The target is a DUF2249 domain-containing protein from Rhodospirillum rubrum.

Target sequence: MDDDTSPDLDLRGLAPPAPMVAILTRIDEGRATAPFTVTLPHYPAPLFEELERRGWDADVLSVGLDGARLRLFPARRR

Starting binder sequence: SKERKKKIKRLKKKAKELKRLKKELEKKYEKDPNVEFRMTVVLDKEGNGIAYPIRLYRNGRRVMFNAGLVYDEKELDKIIKELKKELKQ

Folding the sequences together gives this model.
């Protein structure tokens, strides 16, 4: 509760690759420009490469058998 | 169970070591404008594994990039060794 300063997007219930597509589409279409939180049905290992390509990154907030919660944010690369 | 509790204890010790290495590497690179370093260490809710995403870039080039969810203690020991090597260089 006290760590949620961003909109929370709950993507549980979607089958792969739909959760990743939803996140990346939101970024690619410019609908996401500030940090936001996602809840996913599974730990999204392939997402991290796709975020990097777009100048974004993610922090893992929690992970377990019933999903993962991450904070996604624009990041600068050197 | 006793066996599960022993594994959780071992994973917590490794998570503590990863957090120590994270802080040491952050300090090593805090004033280096050519290096970007970020790392997160999260024990999973069941205590079975560790998420440890690593981002290390030098002069804009990827040095270490890890998605970082691991359940295998052997793989954790491997990444701890790699981080120690990075710290010593």

All structures and outcomes described here are computed predictions about the interface, not measurements.

## Step 1: Y57Q

Y57, on the binder's second strand, hydrogen-bonds to target E52 and R77 and lies against both. Introduce Y57Q and the prediction is a decline in binding relative to the starting design, which remains the incumbent, or best design so far. Glutamine keeps the hydrogen bond to E52 but gives up the packing and the link to R77. A polar tip alone apparently cannot replace the broad aromatic ring.

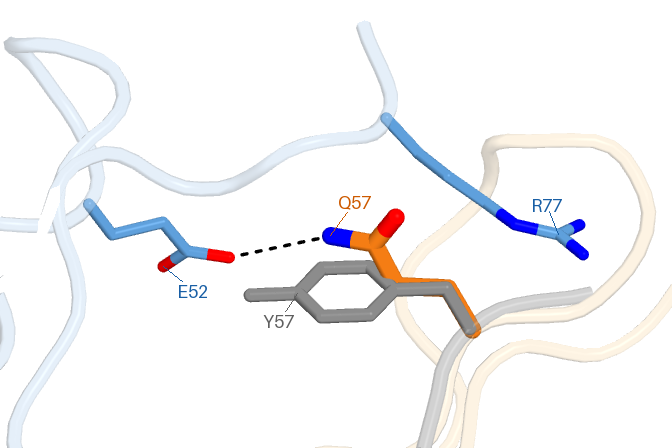
Y57Q beside target E52 and R77, with the old side chain in gray, the new one in orange and target residues in blue. Only one of the repeated predictions is pictured each time, with dashes for its possible hydrogen bonds; the text goes by what most predictions agree on, which may be fewer bonds.

## Step 2: V35T

V35, on the binder's first strand, has no persistent contact with the target. Under the V35T variant, the predicted interaction is essentially unaffected, and the incumbent stands. Threonine, similar in shape to valine, makes no lasting contact either. Elsewhere, binder R38 gains a hydrogen bond to the backbone of target A58 and binder R55 meets target F48, without evident benefit.

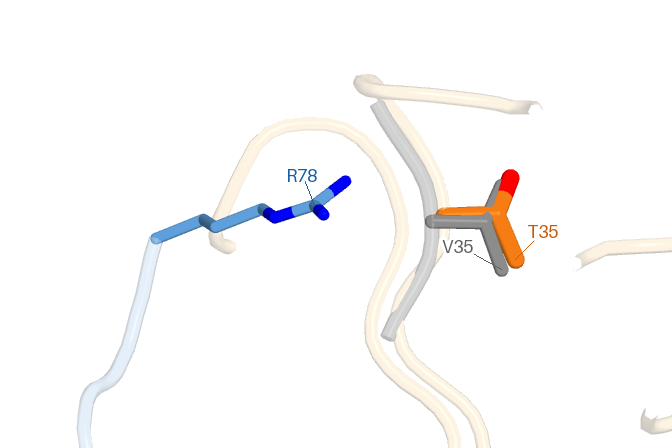
V35T, shown with target R78.

## Step 3: R62N

R62, on the binder's third strand, forms salt bridges with the target's helical residues E49 and E52. The predicted effect of R62N on binding, judged against the incumbent, is a reduction, so arginine stays. Asparagine only grazes E52, and binder F65 loses its packing on that glutamate. The short, neutral amide probably lacks both the reach and the charge this acidic patch calls for.

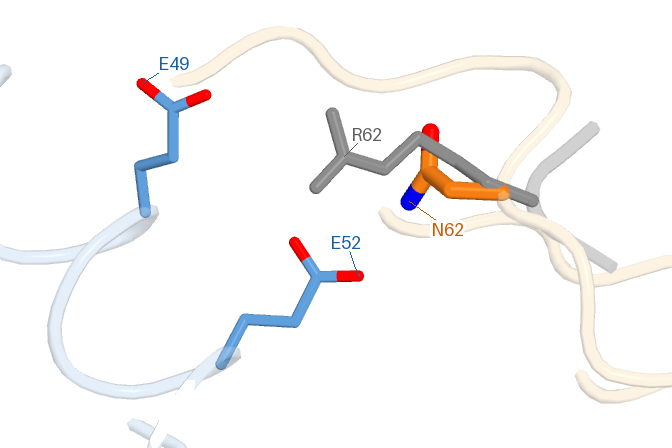
R62N next to target E49 and E52.

## Step 4: R55E

R55, on the binder's second strand, rests against target D57 and forms a salt bridge with it. Bearing R55E, the binder is predicted to bind much less strongly, and the substitution is discarded. The variant cannot be placed on the target with confidence, so its contacts are unknown. A plausible cause is that charge reversal turns attraction to D57 into repulsion.

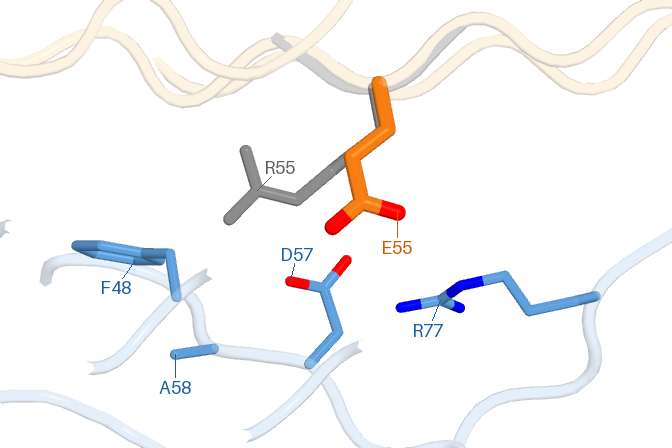
R55E, with the variant laid onto the earlier design's pose, near target F48, D57, A58 and R77.

## Step 5: R62Q

R62Q replaces the binder arginine that pairs with target E49 and E52. When binding is modelled, the substitution hurts it, leaving the incumbent in place. Glutamine makes only glancing contact with E52, and binder F65 again loses its packing there. Being longer than asparagine is not enough, which points toward the missing positive charge.

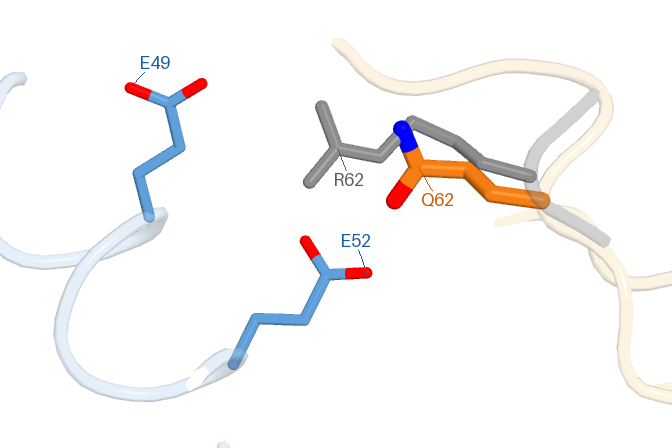
R62Q facing target E49 and E52.

## Step 6: D44S

D44, in the loop after the binder's first strand, packs against target V63. D44S is a predicted gain for binding and becomes the incumbent. Serine only brushes V63, while binder R38 adds packing against target D57. These contacts do not clearly explain the gain, though shedding a negative charge beside a hydrophobic residue, on a target rich in acidic groups, may help.

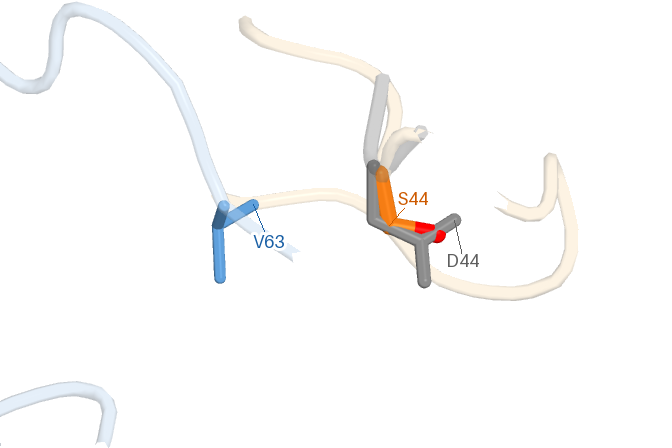
D44S alongside target V63.

## Step 7: R62L

R62L puts a hydrophobic side chain where the binder's arginine bridges to target E49 and E52. Introduce it and computed binding declines, so the D44S design remains the incumbent. Leucine packs against E52 but cannot form salt bridges. Binder P53 gains contact with target F48, while binder Y57 and F65 lose their packing on target R77 and E52, respectively. Nonpolar contact seems a poor exchange for charge pairing here.

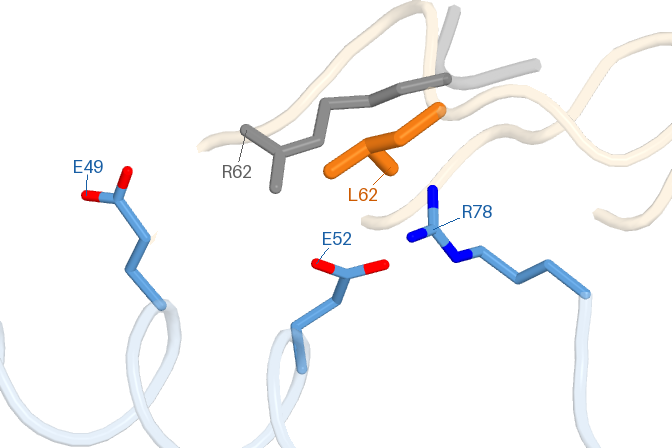
R62L with target E49, E52 and R78.

## Step 8: K45E

In the incumbent, the binder's loop residue K45 makes a backbone-to-backbone hydrogen bond with target V63 and a salt bridge with target D66. Under the K45E variant, the interaction is expected to be about the same, and lysine is retained. The salt bridge disappears, but the backbone bond survives. Unlike the reversal at binder position 55, this one is tolerated, perhaps because an exposed ion pair in a loop contributes little.

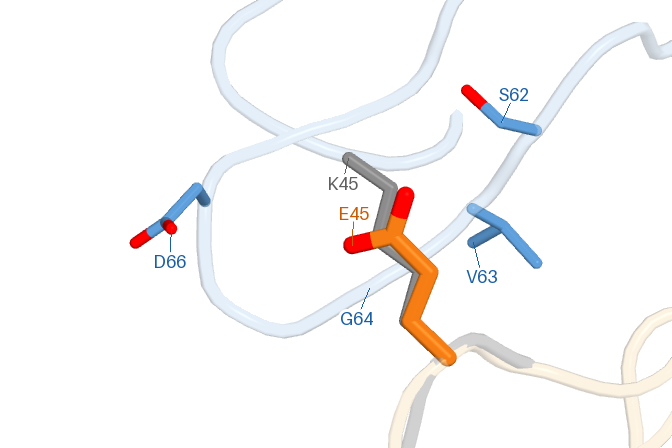
K45E near target S62, V63, G64 and D66.

## Step 9: Y57S

Y57S shortens the binder tyrosine that packs and hydrogen-bonds with target E52 and R77. Its computed effect on binding, judged against the incumbent, is a reduction, and it is not kept. Serine holds no stable contact with the target. Binder P53 picks up target F48 and binder R55 bonds to the backbone of target A58, but these do not compensate. As with glutamine, the missing ring is the likely cost.

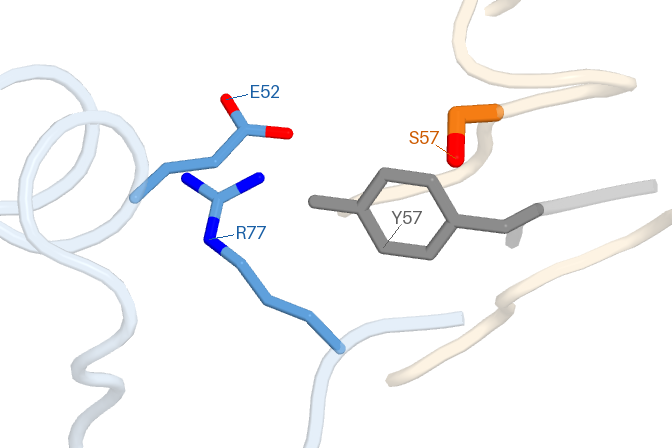
Y57S opposite target E52 and R77.

## Step 10: T40S

T40, on the binder's first strand, hydrogen-bonds to target D59. Bearing T40S, the binder is predicted to bind more strongly, and the D44S+T40S design becomes the incumbent. Serine instead hydrogen-bonds to the backbone of target V60 and packs against that residue. Binder V42 now contacts target S62, binder P53 meets target F48, and binder R55 bonds to the backbone of target A58. Removing threonine's methyl group may let the binder settle closer to the target's strand.

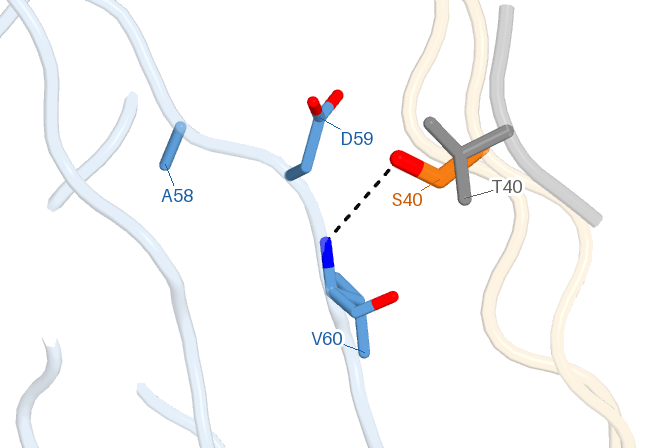
T40S beside target A58, D59 and V60.

## Step 11: F65Y

F65, on the binder's third strand, lies against F48, E49 and E52 of the target's helix. When F65Y is modelled, it hurts binding, and the incumbent is unchanged. Tyrosine makes a hydrogen bond to the backbone of E49, but the packing is lost. Accommodating the added hydroxyl probably shifts the ring out of a snug fit.

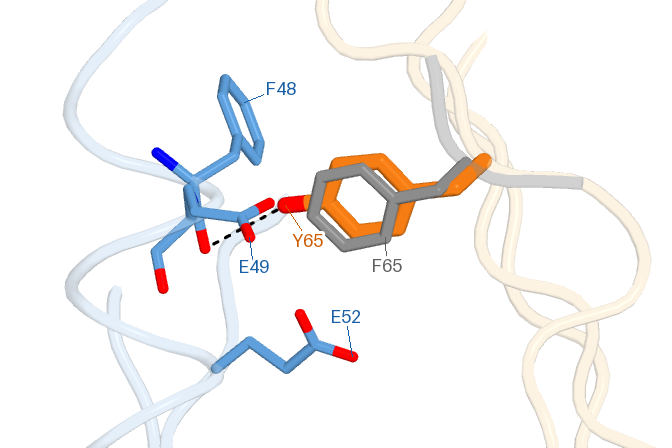
F65Y against target F48, E49 and E52.

## Step 12: R62A

R62A trims the binder arginine that bridges to target E49 and E52 down to a methyl group. It is a predicted loss for binding and is set aside. Alanine has no lasting target contact, and binder R55 loses its packing against target D57. Amides, leucine and alanine differ in size and polarity, so their shared lack of positive charge is the simplest explanation for their results.

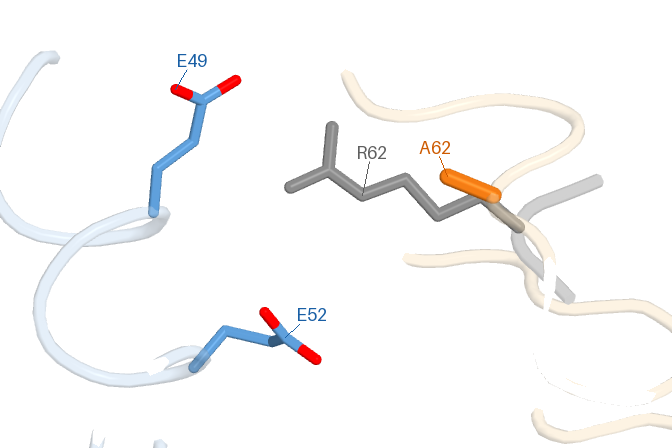
R62A across from target E49 and E52.

## Step 13: A67D

A67, on the binder's third strand, packs against target A45 and hydrogen-bonds through its backbone to target Y43. Introduce A67D and the model shows a decline in binding, so alanine stays. Aspartate keeps the backbone bond and contacts F48 instead of A45. Meanwhile, binder S40 loses its hold on target V60, and binder V42 parts from target S62. A larger, charged group on this nonpolar patch may nudge the whole binder out of position.

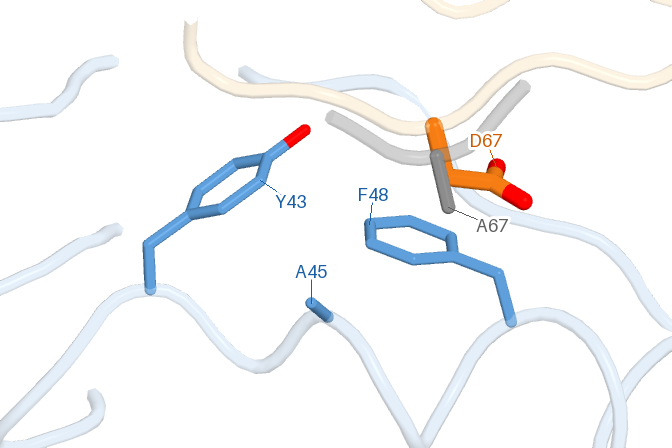
A67D among target Y43, A45 and F48.

## Step 14: V42L

V42, on the binder's first strand, packs against target V60 and S62. Under the V42L variant, the predicted interaction is strongly disfavoured, and the incumbent holds. Leucine touches the same residues, but binder S40 loses both its hydrogen bond and its packing with V60. The longer side chain may prop the strands apart, showing how a seemingly conservative substitution can disturb a neighbour.

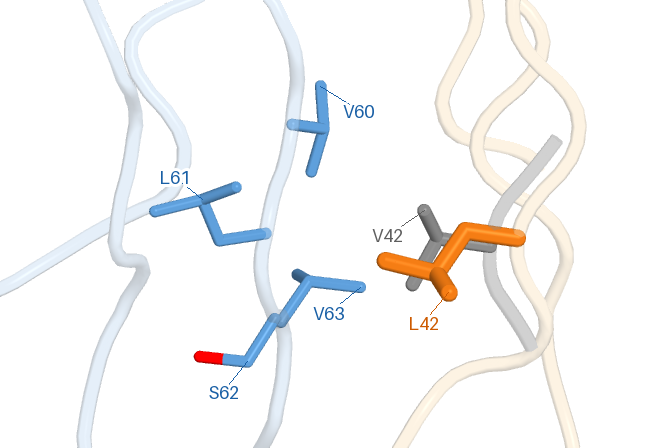
V42L with target V60, L61, S62 and V63.

## Step 15: F65L

F65L exchanges the binder ring that covers target F48, E49 and E52 for an aliphatic side chain. Judged against the incumbent, its predicted effect is a reduction in binding, and phenylalanine is kept. Leucine packs only against E49. Binder R55 gains a salt bridge with target D59, and binder G68 a backbone hydrogen bond to target Y43, without making up the difference. Together with the tyrosine result, this suggests that the site favours a flat, wholly nonpolar ring.

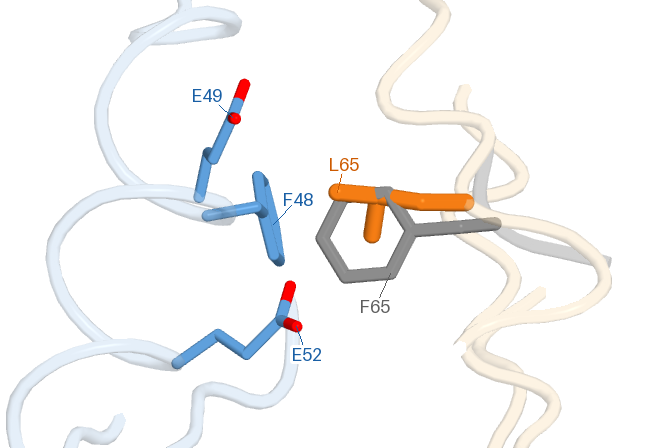
F65L beside target F48, E49 and E52.

## Step 16: P53N

P53, on the binder's second strand, packs against target F48 and V60. Bearing P53N, the binder is expected to bind more strongly, and this variant becomes the incumbent. Asparagine keeps the F48 contact and trades V60 packing for a hydrogen bond to the backbone of target A58.

Nearby, binder A51 meets target V63, the backbone of binder Y52 bonds to target Y43, and binder R55 adds a salt bridge with target D59. In exchange, binder V42 leaves target S62, and binder A67 loses its links to target Y43 and A45. The gain may reflect both the new amide and the removal of proline, which constrains a strand's backbone.

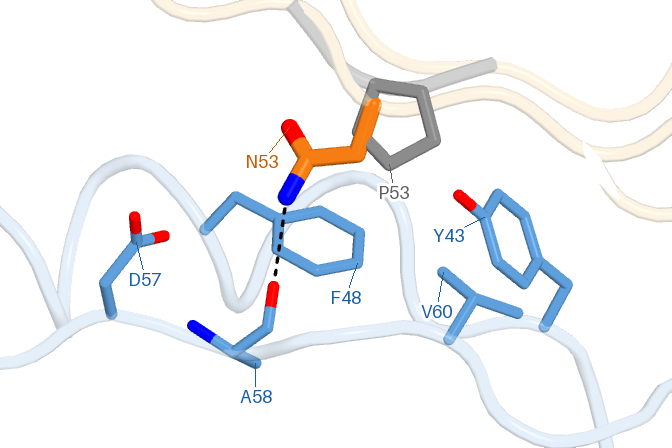
P53N surrounded by target Y43, F48, D57, A58 and V60.

## The resulting design

The best design overall carries T40S+D44S+P53N. It is predicted to bind far better than the starting binder, and its interface is modelled with confidence.

Final binder sequence: SKERKKKIKRLKKKAKELKRLKKELEKKYEKDPNVEFRMSVVLSKEGNGIAYNIRLYRNGRRVMFNAGLVYDEKELDKIIKELKKELKQ

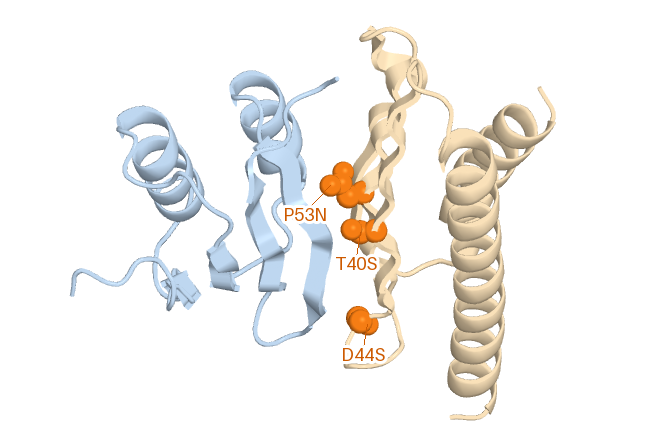
The whole final complex, with the target in pale blue, the binder in pale orange and side chains that differ from the start as orange spheres.

## What this target wants from a binder

The predictions favour positive charge opposite the target's acidic patches: binder R55 at target D57 and D59, and binder R62 at target E49 and E52. Binder R38 also pairs with target D57, though it is untested. Aromatic residues suit the target's helix, with binder F65 covering F48, E49 and E52, and binder Y57 spanning E52 and R77.

Along the target's strand from A58 to V63, the predictions favour compact side chains and hydrogen bonds to the target's backbone. Binder S40 bonds to V60 and binder N53 to A58, while binder V42 and S44 sit against V60 and V63. Binder position 35 tolerates threonine, and position 45, which bonds through its backbone, tolerates charge reversal.

The changes to avoid, according to the predictions, are above all an acid at binder position 55 and the extra bulk of leucine at 42. Also disfavoured are neutral residues at 62, loss of the ring at 57, tyrosine or leucine at 65, and aspartate at 67.